# Tuning an antibody Fv against ferrous iron transport protein A

The target is ferrous iron transport protein A from Erysipelotrichaceae: MTTLSTIEIGQTVEVKKLDLDEATALRLQSLGMIIGTKITVLARKGKGTMIIDLRKTRFALGPSITEHIEVEHV

The starting Fv, with VH and VL each numbered sequentially, is: VH: QVQLQQSGPELVRPGVSVKISCKGSGHTFTDYFMHWVRQSHVKSLEWIGVISPEFASANYNQRFKGKATMTVDKSSSTAYLELARLTSEDSAIYYCSRQSIRLPYGMDYWGQGTTLTVSS VL: DIMLTQSPLSLPVSLGDQASISCRSSQGLPESDAIKLFEWYLQKPGQSPKLLIYKASNRFSGVPDRFSGSGSGTDFILKISRVEAEDLGVYYCFQRSGKNNTFGGGTKLEIK

The predicted pose of the binder on its target:
């Protein structure tokens, strides 16, 4: 299985599972990250932080989150 | 009208550095990743890397780490490729190419190429 | 690195012939949907490469329907149903599934 944390700059993936505690998962879902949502990785910054594009919005996500988002290439 | 206009040909001596430019127009610069690819007679096409349009964050082909440095200048819609410690093995045509951050097409537009000749 | 091996290296044809170009990866691409990261490019004489096929089988805008791509896993094929003069040039496969993206060595389509 592939997690968002392993995705390189320039790749687009689809969310398959949010393997996170319920409160964190609900917060991500309220921001538009639901099963089937497409994410493009725009940047990798220090300490495992990733900047993604999700429906024309940028998010910065730390590894504690990106390591628990299961994805598939689209 | 989309354009990726690259800087002109370079003839240089071994051991120096060169900086190649790629100016985009006819599209929103930050909506497309910029790739760099070189073409030599010996190794054909080699992917050098990709740089993000907005954040200047890059992923390099491992073989070009320490050789290539990619940068961008958003204000001029220009991407740059700097090549260091040149040898004759670096003689090639260098292309920039764009990839949409949202559409699934791959490298859908390419610059005209910049010929680099490293004389011995 | 994933190596892409194209065959044949040179493909002489007559106009109107069917042509078939093969690309084999040295290993399965690392993602479960490897075809989504597989592309074909055409470089006509004196020109930059141009995108033909993305996601292994989808024609890019303006690409005639005589071009078709297929394949999965380690084996990918580009077919041209009726070769026209404008199809001549060098065809490259490309994969972008990981840290190092790679091109095939090229297949030159040329007139007999």
């Amino acid at each position: 299985m592939t997690t968002l944390s392993t995705i390189e700059i320039g790749q687009t993936v689809e969310v398959k599972k949010l393997d996170l505690d319920e409160a964190t998962a609900l917060r991500l879902q309220s921001l538009g990250m639901i099963i089937g949502t497409k994410i493009t990785v725009l940047a990798r910054k220090g300490k495992g932080t990733m900047i993604i594009d999700l429906r024309k919005t940028r998010f910065a996500l730390g590894p504690s989150i990106t390591e628990h988002i299961e994805v598939e290439h689209v | 009208q989309v354009q990726l206009q690259q800087s002109g040909p370079e003839l240089v001596r071994p051991g120096v550095s060169v900086k190649i430019s790629c100016k985009g127009s006819g599209h929103t610069f930050t909506d497309y990743f910029m790739h760099w690819v070189r073409q030599s007679h010996v190794k054909s096409l080699e992917w050098i890397g990709v740089i993000s349009p907005e954040f200047a964050s890059a992923n390099y082909n491992q073989r070009f780490k320490g050789k290539a440095t990619m940068t961008v200048d958003k204000s001029s819609s220009t991407a740059y490729l700097e090549l260091a410690r040149l040898t004759s093995e670096d003689s090639a045509i260098y292309y920039c190419s764009r990839q949409s951050i949202r559409l699934p097409y791959g490298m859908d537009y390419w610059g005209q190429g910049t010929t680099l000749t490293v004389s011995s | 690195d994933i190596m892409l091996t194209q065959s044949p290296l040179s493909l002489p044809v007559s106009l109107g012939d069917q042509a078939s170009i093969s690309c084999r990866s040295s290993q399965g691409l690392p993602e479960s949907d490897a075809i989504k990261l597989f592309e074909w490019y055409l470089q006509k004489p004196g020109q930059s490469p141009k995108l033909l096929i993305y996601k292994a089988s989808n024609r890019f805008s303006g690409v005639p329907d005589r071009f078709s791509g297929s394949g999965s896993g380690t084996d990918f094929i580009l077919k041209i149903s009726r070769v026209e003069a404008e199809d001549l040039g060098v065809y490259y496969c490309f994969q972008r599934s990981g840290k190092n993206n790679t091109f095939g060595g090229g297949t030159k389509l040329e007139i007999k």

Every structure and binding outcome here is a computed prediction, not a measurement.

## CDR-H2 and the target's strands

The first trial makes the VH mutation N59R, where asparagine only grazes the target's Glu8 and Ile9. Is the variant predicted to bind less or more avidly than the starting design?

Far less avidly. Arginine rests against both residues and hydrogen-bonds to the Ile9 backbone, but VL Lys99 loses its contact with Glu8. The longer side chain may displace a useful neighbor. The start remains the best design so far.

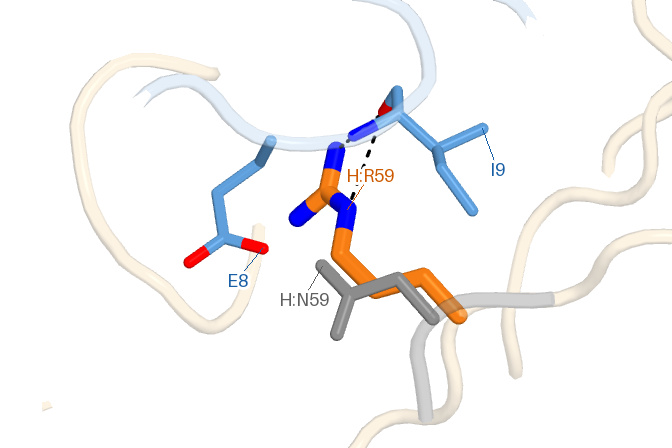
VH N59R beside target Glu8 and Ile9, with the old side chain gray, the new one orange and target residues blue. Throughout, dashed lines are the polar contacts of just the one model drawn; the text goes by what most predictions agree on, which may be fewer bonds.

VH Phe55 lies against the target's Leu42, Ala43, Ile51 and Arg58. Does F55A leave predicted binding intact?

No, it impairs binding. Alanine makes no lasting contact, and new contacts from VH Thr30 and VH Ile101 apparently cannot replace a ring covering this largely nonpolar patch. Phenylalanine stays.

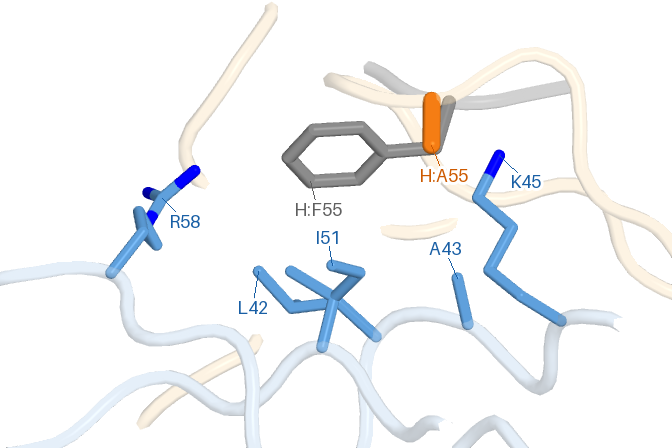
VH F55A with target Leu42, Ala43, Ile51 and Arg58.

## Charged residues in CDR-H3 and CDR-L1

VH Arg102 forms a salt bridge with the target's Asp53, touches Lys56 and sits near the like-charged Arg58. Does R102E give better predicted affinity than the best design so far?

No, about equal affinity, and it is not kept. Glutamate still touches Lys56 but now faces a like charge in Asp53. On a patch of mixed charge, either sign probably brings both attraction and repulsion.

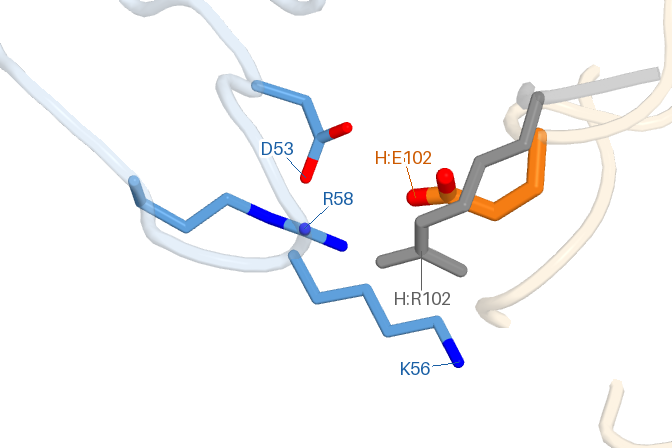
VH R102E with target Asp53, Lys56 and Arg58.

VL Glu31 has no sustained contact with the target. If the E31D variant were made, would it be expected to lose grip?

No, its modelled grip stays about the same. Aspartate also makes no lasting contact, so shortening this side chain while keeping its charge likely changes little. Glutamate stays.

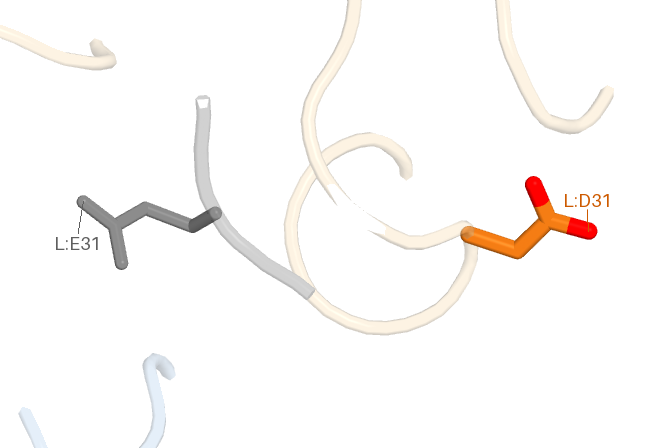
VL E31D, with the old binder laid onto the new pose and no target residue close enough to draw.

## The patch around target Ala43

The VH mutation F55L puts leucine in place of the ring that meets the target's Leu42, Ala43, Ile51 and Arg58. Is this variant predicted to bind more tightly than the best design so far?

No, much less tightly, and it is dropped. Leucine keeps the nonpolar contacts but misses Arg58. Alanine misses it too, suggesting that the aromatic ring's reach matters. The contacts do not explain why leucine costs more than alanine.

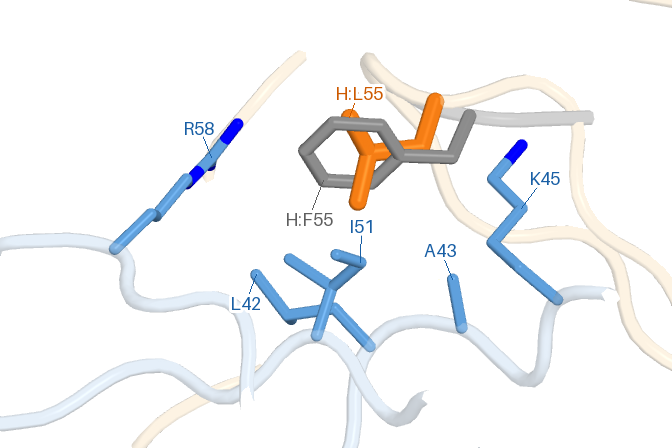
VH F55L with target Leu42, Ala43, Ile51 and Arg58.

VH Ser57 touches the target's Ala43 and hydrogen-bonds to the backbone of Arg44. Would you expect the S57F variant to bind less or more avidly than the best design so far?

Far less avidly, by prediction. The ring reaches Ala43 and Lys45, but the hydrogen bond disappears, and VH Phe55 loses contact with the target's Ala43 and Arg58. Bulk here probably crowds the neighboring ring, so serine stays.

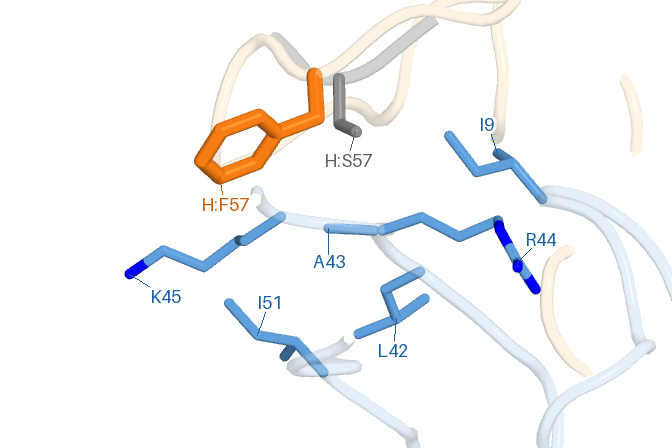
VH S57F with target Ala43, Arg44, Lys45 and their neighbors.

## Along target Ile9 to Gln11

In CDR-L3, VL Arg96 hydrogen-bonds through its own backbone to the target's Gln11. Does R96Y leave modelled binding intact?

No, it weakens binding, and is set aside. Tyrosine only brushes Gln11, and the bond is gone. Although the backbone makes that bond, the side chain may help position it.

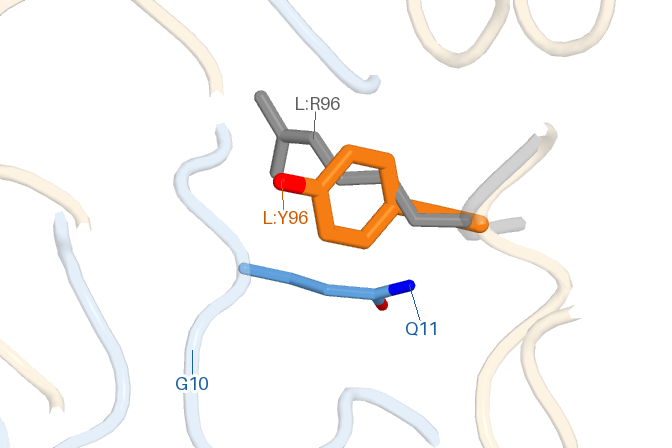
VL R96Y with target Gly10 and Gln11.

VH Ala58, in CDR-H2, makes glancing contact with the target's Ile9. Does A58M give better computed affinity than the best design so far?

No, poorer affinity, so alanine stays. Methionine still only skims Ile9. Its extra bulk gains nothing, though the contacts do not explain the loss.

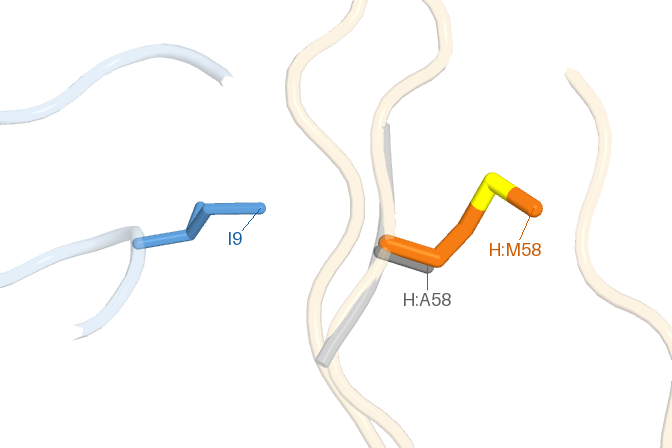
VH A58M with target Ile9.

## Around the target's C-terminal end

VL Ser32, in CDR-L1, lightly touches the target's Glu72. Would the S32G variant be expected to lose grip?

No, its predicted grip is essentially unchanged. Glycine has no stable contact, and VH Phe55 slips off the target's Arg58. The serine seems dispensable, and losing the Arg58 contact cannot by itself explain the earlier results at VH position 55. The mutation is not carried forward.

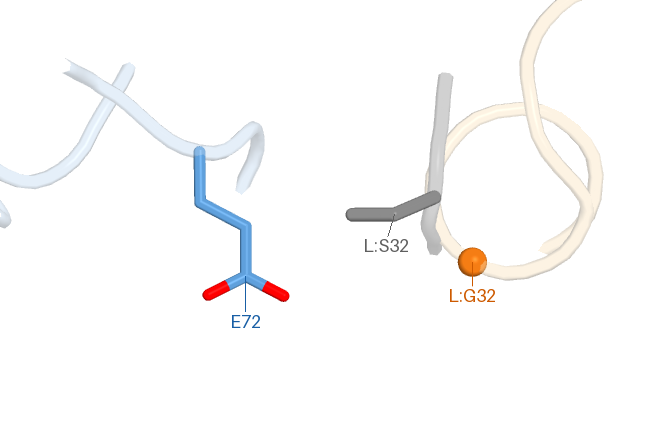
VL S32G with target Glu72.

VH Pro104, in CDR-H3, makes no lasting contact with the target. Is the P104T variant predicted to bind more tightly than the best design so far?

Yes, more tightly, and it becomes the best design so far. Threonine settles against the target's Thr12. This added contact probably helps, and removing proline's backbone constraint may also let the loop fit better.

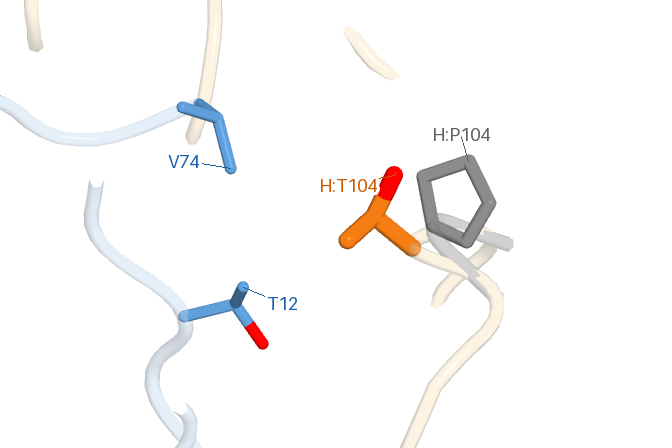
VH P104T with target Thr12 and Val74.

VL Lys36 leans on the target's His73 and Val74 and hydrogen-bonds to the His73 backbone. With VH P104T in place, would you expect K36E to make the Fv bind less or more avidly?

Less avidly, in the prediction, so lysine stays. Glutamate touches both residues but loses the hydrogen bond, while VH Thr104 gains contact with Val74. Negative charge may be unwelcome near the target's Glu72 and chain terminus.

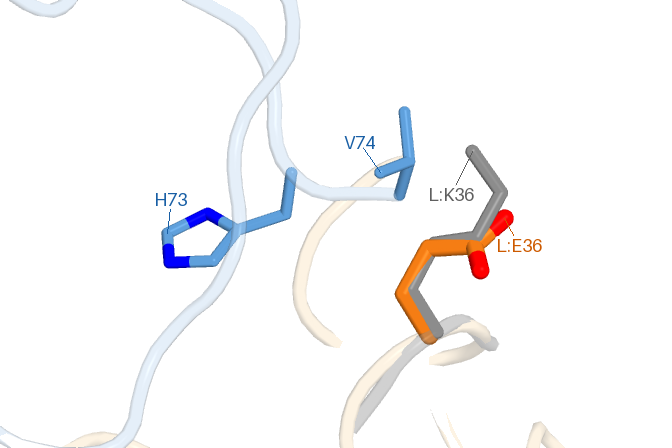
VL K36E with target His73 and Val74.

Next door, VL Leu37 rests against the target's His73. Does L37A leave predicted binding intact?

No, it severely impairs binding, and is discarded. Alanine has no steady hold on the target. Leucine's longer nonpolar side chain likely provides important support for the histidine.

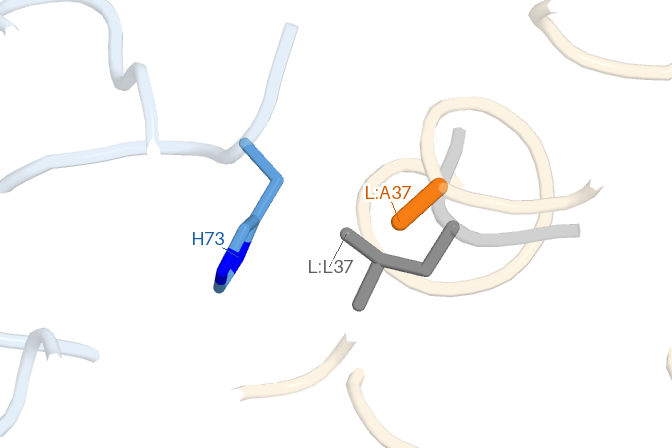
VL L37A with target His73.

## The CDR3 loops

In the best design so far, VH Arg102 touches the target's Lys56 but no longer shows its salt bridge with Asp53. Does R102Y give better predicted affinity?

Yes, better affinity, and it joins VH P104T in the best design so far. Tyrosine lies against the target's Asp53 and Lys56 and hydrogen-bonds to Arg58. Reversing the charge here makes little difference, so a neutral ring with a hydroxyl plausibly suits this mixed patch better than either charge.

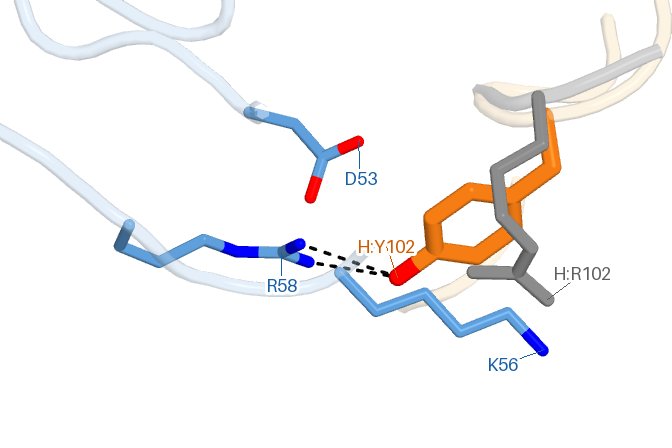
VH R102Y with target Asp53, Lys56 and Arg58.

VL Arg96 still bonds through its backbone to the target's Gln11. Would the R96A variant be expected to lose grip?

Yes, its modelled grip loosens greatly, so arginine stays. Alanine loses touch with the target and the binding pose shifts. VH Thr104 leaves the target's Thr12, while VL Asp33 and VL Lys36 leave His73. Together with R96Y, this suggests that arginine helps organize the interface in a way that bulk alone cannot.

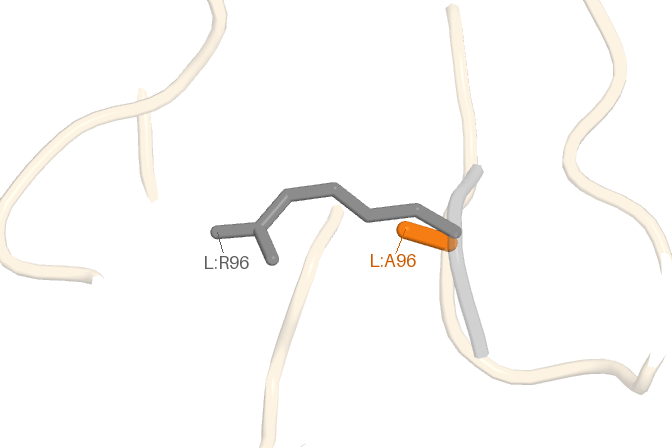
VL R96A, with the old binder laid onto the new pose and no target residue near enough to draw.

## CDR-L1 at target His73

With both VH mutations present, VL Lys36 touches the target's His73 and Val74 without the earlier hydrogen bond. In this setting, is the K36E variant predicted to bind more tightly than the best design so far?

No, less tightly, and lysine again stays. Glutamate keeps the same contacts. With no hydrogen bond to lose this time, charge is the likelier explanation for both trials.

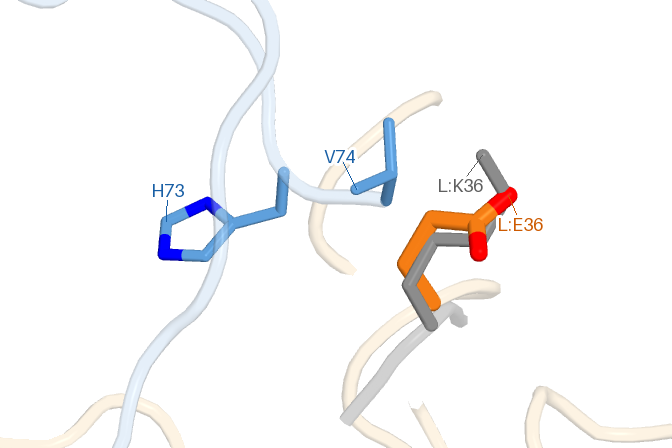
VL K36E with target His73 and Val74.

## The whole interface

The best design overall carries VH P104T and VH R102Y. Its interface is modelled with confidence, and it is predicted to bind far better than the start.

Its sequence is: VH: QVQLQQSGPELVRPGVSVKISCKGSGHTFTDYFMHWVRQSHVKSLEWIGVISPEFASANYNQRFKGKATMTVDKSSSTAYLELARLTSEDSAIYYCSRQSIYLTYGMDYWGQGTTLTVSS VL: DIMLTQSPLSLPVSLGDQASISCRSSQGLPESDAIKLFEWYLQKPGQSPKLLIYKASNRFSGVPDRFSGSGSGTDFILKISRVEAEDLGVYYCFQRSGKNNTFGGGTKLEIK

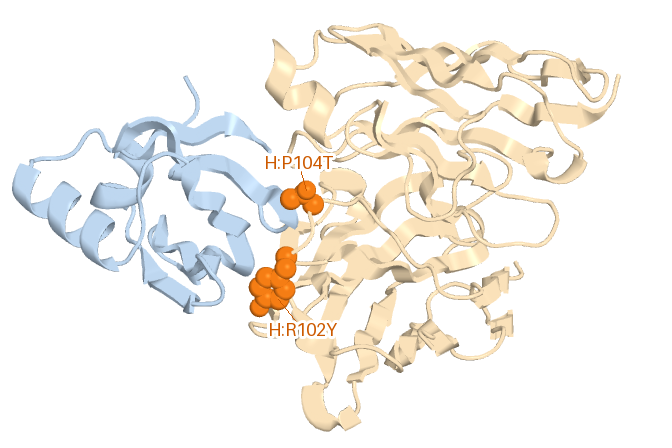
The final complex, with the target pale blue, the binder pale orange and side chains that differ from the start as orange spheres.

The predictions favor an aromatic ring at VH Phe55 over the target's Leu42, Ala43 and Ile51, beside a small hydrogen-bonding side chain at VH Ser57. In CDR-H3, they favor neutral VH Tyr102 against the target's mixed charges and VH Thr104 against Thr12. They also favor positive VL Lys36 and nonpolar VL Leu37 at the target's His73, with VL Arg96 keeping its backbone bonded to Gln11. VH Phe33, Ser52, Glu54, Gln99 and Ile101, along with VL Asp33 and Lys99, contact the target too, but no trial tests them.

The predictions disfavor the larger side chains tried at VH positions 57 to 59, smaller ones at VH 55 or VL 37, glutamate at VL 36, and either replacement of VL Arg96. They reward new contacts most when the existing packing and backbone hydrogen bonds stay largely in place.